# Tuning a nanobody against an ANTAR domain-containing protein

The starting design was a 114-residue nanobody, modelled against an ANTAR domain-containing protein from Actinomycetota. The structures and binding outcomes described here all came from computation, and none was measured.

Target sequence: MANPGRLQRQALTAVERSIEALGRGDPVSARMAIATALDRDQTGIYVGMADAVDLAAGMLEREEPVSDEAWSHLADAVGPGPLQALVEAVRH

Starting nanobody: QVQLQESGGGLVQAGGSLRLSCAASGSISRYARVGWYRQAPGKQREFVAISGLLRKKYAGSVKGRFTISRDNAKNTVYLQMNSLEPEDTAVYYCNVFQFGKNYWGQGTQVTVSA

Residues are numbered sequentially along each chain, without an antibody numbering scheme. Mutations always refer to the nanobody, and target residues are labelled as such.

At the outset, CDR2 lay against an acidic helix. The backbones of L53, L54 and R55 hydrogen-bonded to target D51, while the R55 side chain formed salt bridges with target D51 and D54. K57 bonded to the backbone of target L38 and D41. Nearby, R33, I50 and framework residue F47 covered the target's Q42 to V47 stretch. On another helix, target H73 met Y31 of CDR1, and target A77 met F97 of CDR3.

## 1. L53Y/R55E

With L53Y/R55E, predicted affinity was far lower than for the starting design, and no reliable pose emerged. R55 had paired with target D51 and D54, so glutamate probably brought repulsion where there had been attraction. L53 had also rested on target D51, and the tyrosine's share of the loss could not be separated.

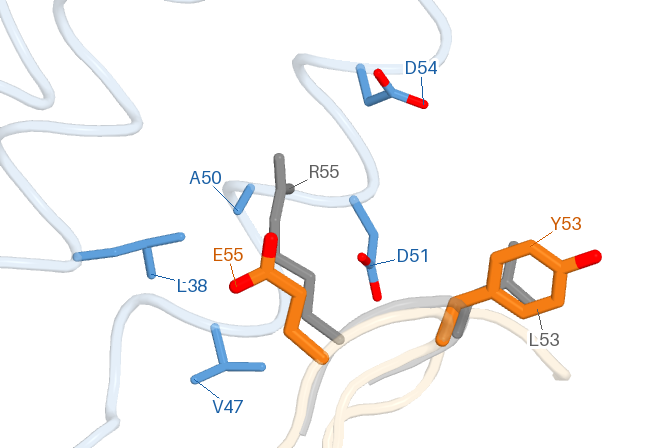
R55E and L53Y beside target L38, A50, D51 and D54, with old side chains in gray, new ones in orange and target residues in blue. These views use one predicted model apiece and draw its polar contacts as dashes; a bond that most other predictions lack is treated as absent in the text.

## 2. A32W/L53F/R55H/F99S

A32W/L53F/R55H/F99S came out ahead in the prediction and became the baseline. H55 gave up the arginine's salt bridges but hydrogen-bonded to target D54 and lay against target L38, A50 and D51. A compact polar ring may suit this partly greasy, partly acidic spot.

F53 kept the leucine's contacts, W32 made no steady contact, and S99, like the phenylalanine before it, only grazed target D76. Elsewhere, K57 settled against target D41, and R33 lost hold of target I45. No single mutation could take the credit.

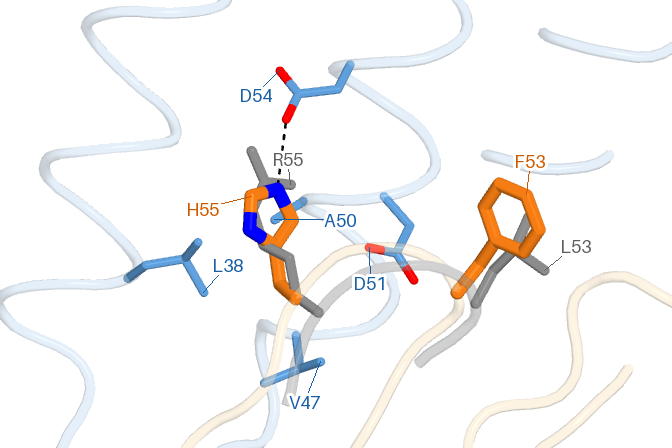
R55H and L53F with target L38, V47, A50, D51 and D54.

## 3. F53K/L54K

Predicted affinity fell with F53K/L54K, so the baseline stayed. Lysines might seem natural partners for an acidic helix, but neither formed a salt bridge. Both kept their backbone bonds to target D51 while losing the packing that phenylalanine and leucine had supplied. K57 also eased off target D41, although R33 regained its bond to target I45.

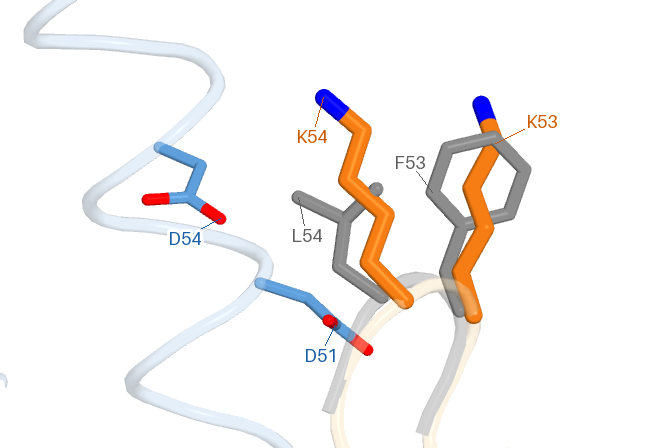
L54K and F53K near target D51 and D54.

## 4. F53L/H55R/Q98E/S99F

The F53L/H55R/Q98E/S99F variant finished far behind in the prediction, without a dependable pose. Three of its mutations restored starting residues, giving up H55's fit against the target helix. The other put a negative charge at position 98, which had made no steady contact. Repulsion from the acidic target was plausible, but the earlier contacts did not explain so large a drop.

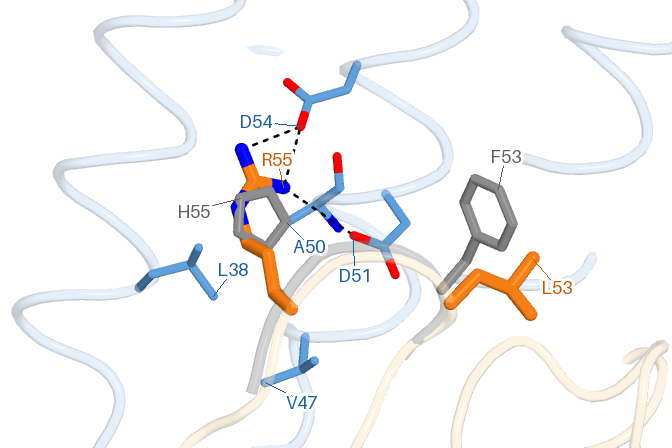
H55R and F53L alongside target L38, V47, A50, D51 and D54.

## 5. F53K/N102D

F53K/N102D had lower predicted affinity than the baseline. Once again, K53 kept the backbone bond to target D51 but lost the ring's packing. Position 102 made no steady contact as either residue. Two losses involving F53K suggested that lysine was a poor substitute here, although it was never tried alone.

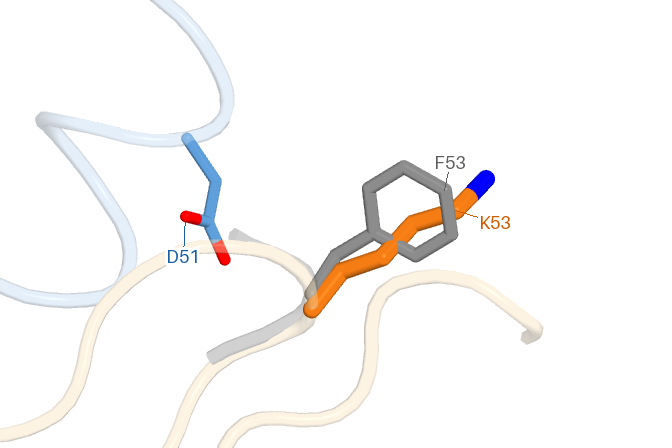
F53K next to target D51.

## 6. Y31S/G52M

Y31S/G52M sent predicted affinity sharply down and left the binding pose uncertain. Y31 had leaned on target L55 and H73, which a short serine would struggle to reach. G52 had just brushed target V47 and D51, so methionine may have been too large for the gap. Either change could have unsettled the interface.

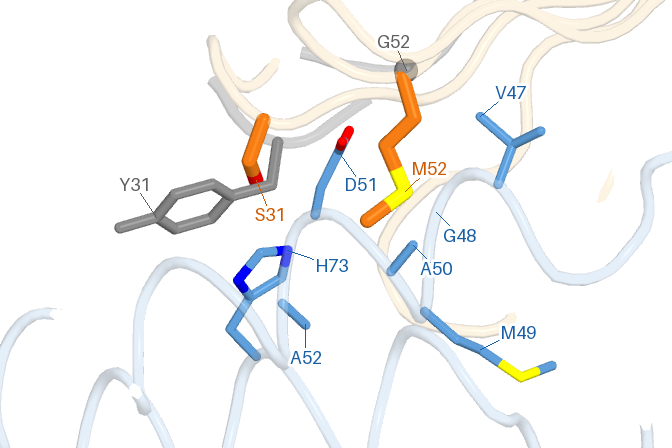
Y31S and G52M, laid onto the baseline's pose, with target V47 through A52 and H73.

## 7. L54R/K57I

The prediction put L54R/K57I far behind, again with no trustworthy pose. K57 had hydrogen-bonded to the backbone of target L38 and D41. Lysine's amino group suits exposed backbone carbonyls, and isoleucine's side chain cannot make such bonds. That was a likely cost, though arginine also replaced a leucine that had rested on target D51.

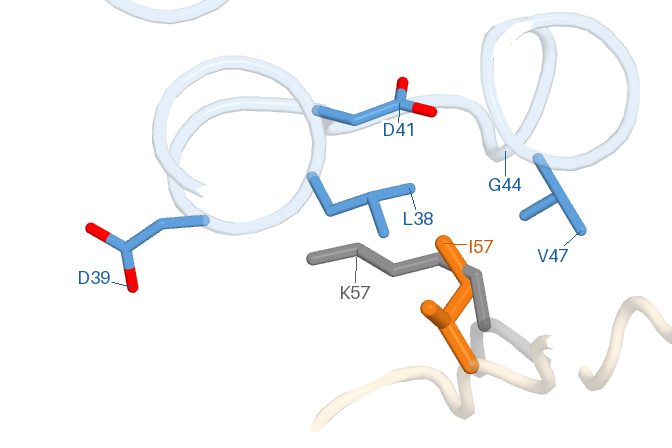
K57I with target L38, D39, D41, G44 and V47.

## 8. F97Y/Q98R

Predicted affinity rose with F97Y/Q98R, which became the new baseline. F97 had packed against target A77, whereas Y97 only skimmed target D76 through G79. R98, like the glutamine, had no steady partner.

The new hydrogen bonds appeared elsewhere, from R33 to the backbone of target I45 and from S99 to target D76. A small shift in seating, or added positive charge near an acidic surface, may have helped, but the mutated residues' own contacts did not explain the gain.

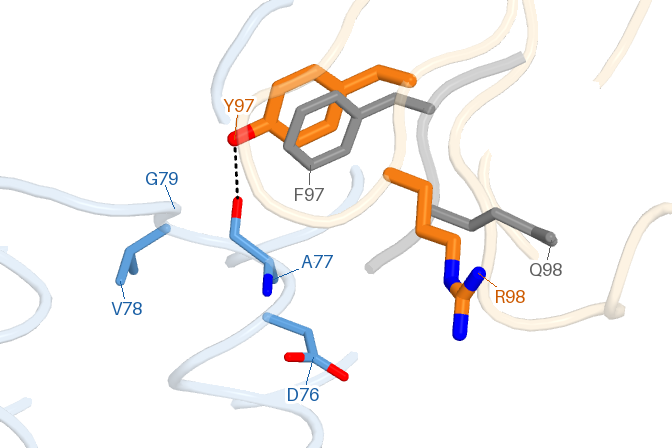
F97Y and Q98R near target D76, A77, V78 and G79.

## 9. L54K/K56I

L54K/K56I moved ahead in the prediction, and both mutations were carried forward. K54 kept the backbone bond to target D51 but lost the leucine's packing, and position 56 made no steady contact before or after.

The notable change was in CDR1. W32 now packed against target G48, A52 and H73, while Y31 left target H73 and I50 left target G44. Seating a broad tryptophan ring against small helix residues may have outweighed those losses. L54K had also appeared in the losing variant 3, so its value could not be read apart from its companions.

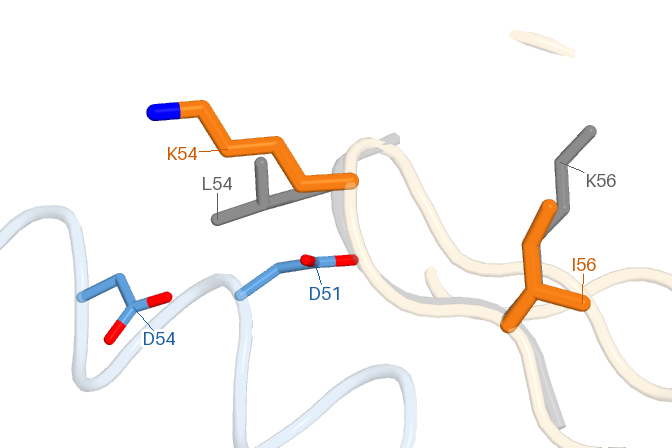
L54K and K56I with target D51 and D54.

## 10. K54N/S99R

For K54N/S99R, predicted affinity was lower. R99 replaced the serine's hydrogen bond to target D76 with a salt bridge, and N54 kept the backbone bond to target D51. However, W32 lost its packing on target G48, A52 and H73, as Y31 and I50 returned to their earlier contacts. The new salt bridge apparently did not make up for that rearrangement.

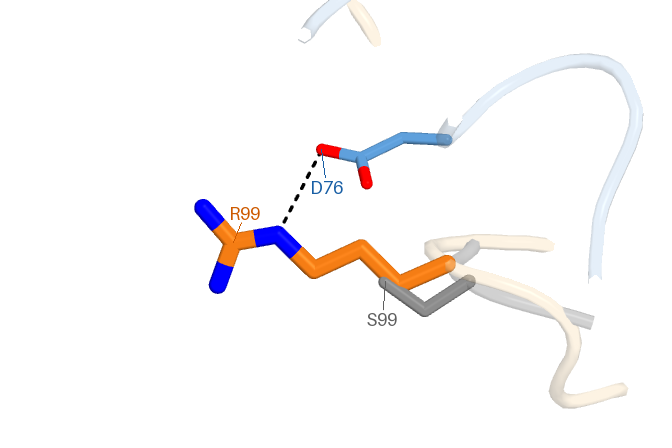
S99R beside target D76.

## 11. I50A/G52S

I50A/G52S raised predicted affinity and took over as the baseline. Where glycine had made only glancing contact, S52 packed against target V47 and hydrogen-bonded to its backbone and to target D51. Serine seemed small enough for the gap and polar enough to use it.

Position 50 shifted from target V47 to G44 as it shrank, perhaps letting the surfaces sit closer. R33 gained contact with target V47, F47 with target G44, and framework Y37 bonded to the backbone of target T43. The gain came despite the loss of F53's packing and H55's backbone bond at target D51, and of a salt bridge that R98 had by then formed with target D76.

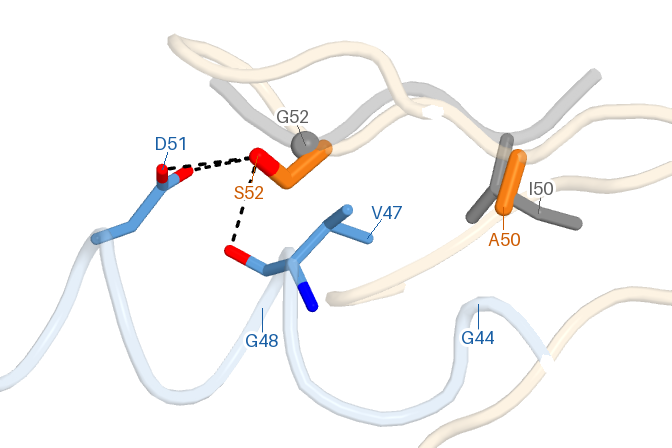
G52S and I50A with target G44, V47, G48 and D51.

## 12. S52N/S99A

S52N/S99A fell far behind the baseline in the prediction. N52 still bonded to target D51 but lost the bond to the backbone of target V47, and it now pressed on target G48. W32 lost its packing on target G48, A52 and H73, possibly crowded out by the larger side chain. A99 touched target D76 but lacked the hydroxyl to bond with it.

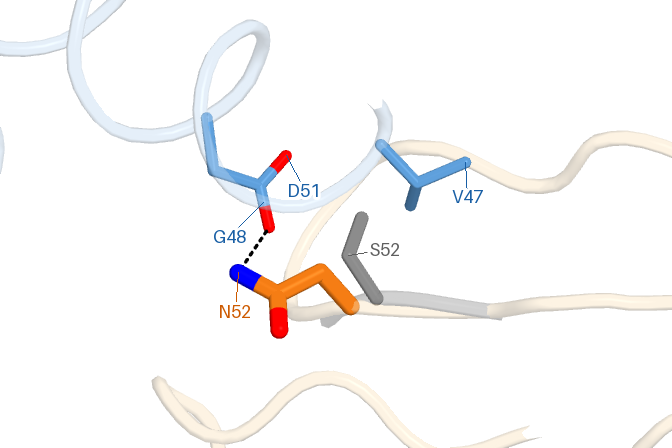
S52N among target V47, G48 and D51.

## 13. W32A/H55R

Predicted affinity dropped with W32A/H55R. In the baseline, W32 spanned target G48, A52, H73 and A77 and hydrogen-bonded to target D76. Alanine kept none of this. R55 formed a salt bridge with target D54 but lacked the histidine's contact with target V47 and its bond to target D51. S52 and Y97 also lost bonds to the backbone of target V47 and A77, respectively. Removing the tryptophan was a likely cost, though it was not isolated.

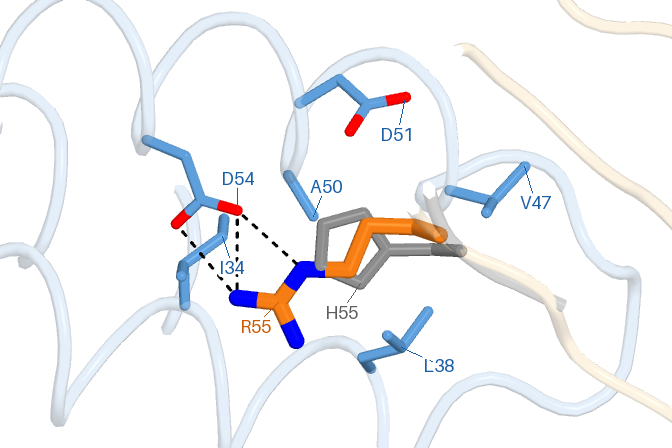
H55R with target I34, L38, V47, A50, D51 and D54.

## 14. S52G/I56P

The S52G/I56P variant had much lower predicted affinity. Glycine gave up the serine's hydrogen bonds to target V47 and D51, and W32 again came away from target G48, A52 and H73. I56 had only brushed target V47, and P56 made no steady contact, but proline's restricted backbone may have distorted CDR2.

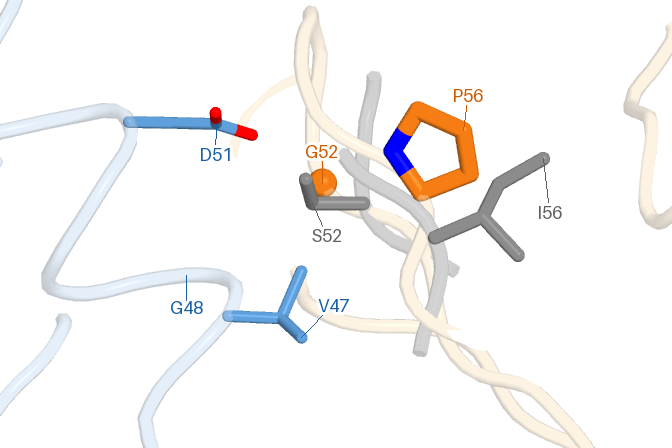
S52G and I56P near target V47, G48 and D51.

## 15. W32F/S52Q

W32F/S52Q came out far behind in the prediction, and no convincing pose was found. Phenylalanine is smaller than tryptophan and lacks the ring NH that could bond to target D76. Glutamine probably overfilled the serine's space beside target V47 and D51, as methionine and asparagine may have done earlier.

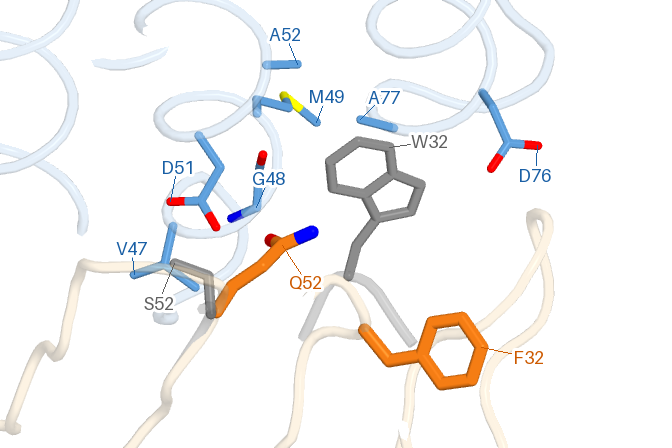
W32F and S52Q, laid onto the baseline's pose, with target V47, G48, D51, A52, D76 and A77.

## 16. S52G/Y97V/S99A/G100Y

With S52G/Y97V/S99A/G100Y, predicted affinity was lower. In the baseline, Y97 had settled on target A77 and bonded to the backbone of target A77 and G79, whereas valine made no steady contact. G52 and A99 lost their serines' hydrogen bonds, and W32 lost target A52 and D76. Y100 packed against target P80, which glycine had only grazed, but this apparently could not compensate.

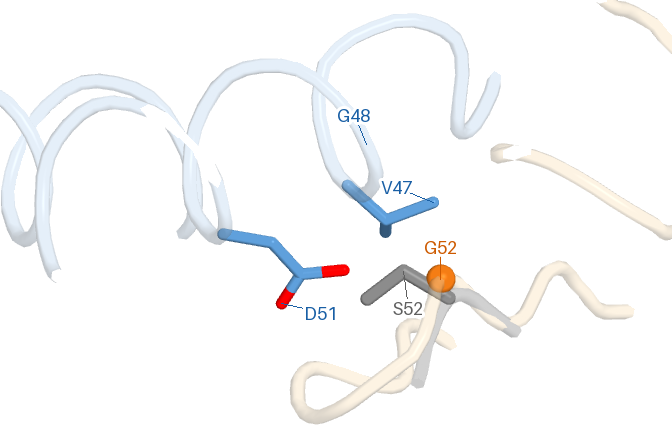
S52G with target V47, G48 and D51.

## What the target wants

The best design overall was variant 11, with far higher predicted affinity than the start and a confidently modelled interface. It carried A32W/I50A/G52S/L53F/L54K/R55H/K56I/F97Y/Q98R/F99S.

Final nanobody: QVQLQESGGGLVQAGGSLRLSCAASGSISRYWRVGWYRQAPGKQREFVAASSFKHIKYAGSVKGRFTISRDNAKNTVYLQMNSLEPEDTAVYYCNVYRSGKNYWGQGTQVTVSA

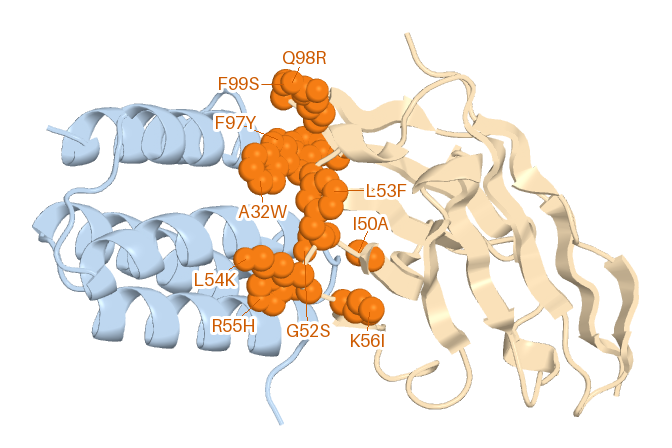
The whole final complex, with the target in pale blue, the nanobody in pale orange and side chains that differ from the start as orange spheres.

Because mutations always came in groups, the preferences for individual positions are inferences. The predictions favored a CDR2 fitted closely around target D51, with a small hydroxyl side chain at position 52, backbone bonds from positions 53 and 54, and histidine at 55 reaching target D51 and D54. Lysine at 57 suited the backbone of target L38, D39 and D41. Alanine at 50 accompanied a snug fit of R33, Y37 and F47 over the target's Q42 to I45 loop.

Across the site, they favored tryptophan at 32, bridging the target's G48/A52 and H73/A77 patches, with tyrosine at 97 bonding to the target backbone and serine at 99 bonding to target D76.

They went against variants with glutamate at 55, lysine at 53, proline at 56, isoleucine at 57 or anything larger than serine at 52. Although the site was acidic, extra positive charge was no guarantee of higher predicted affinity. Once W32 was seated, every variant that loosened or replaced it came out behind in the prediction, even when a new salt bridge formed.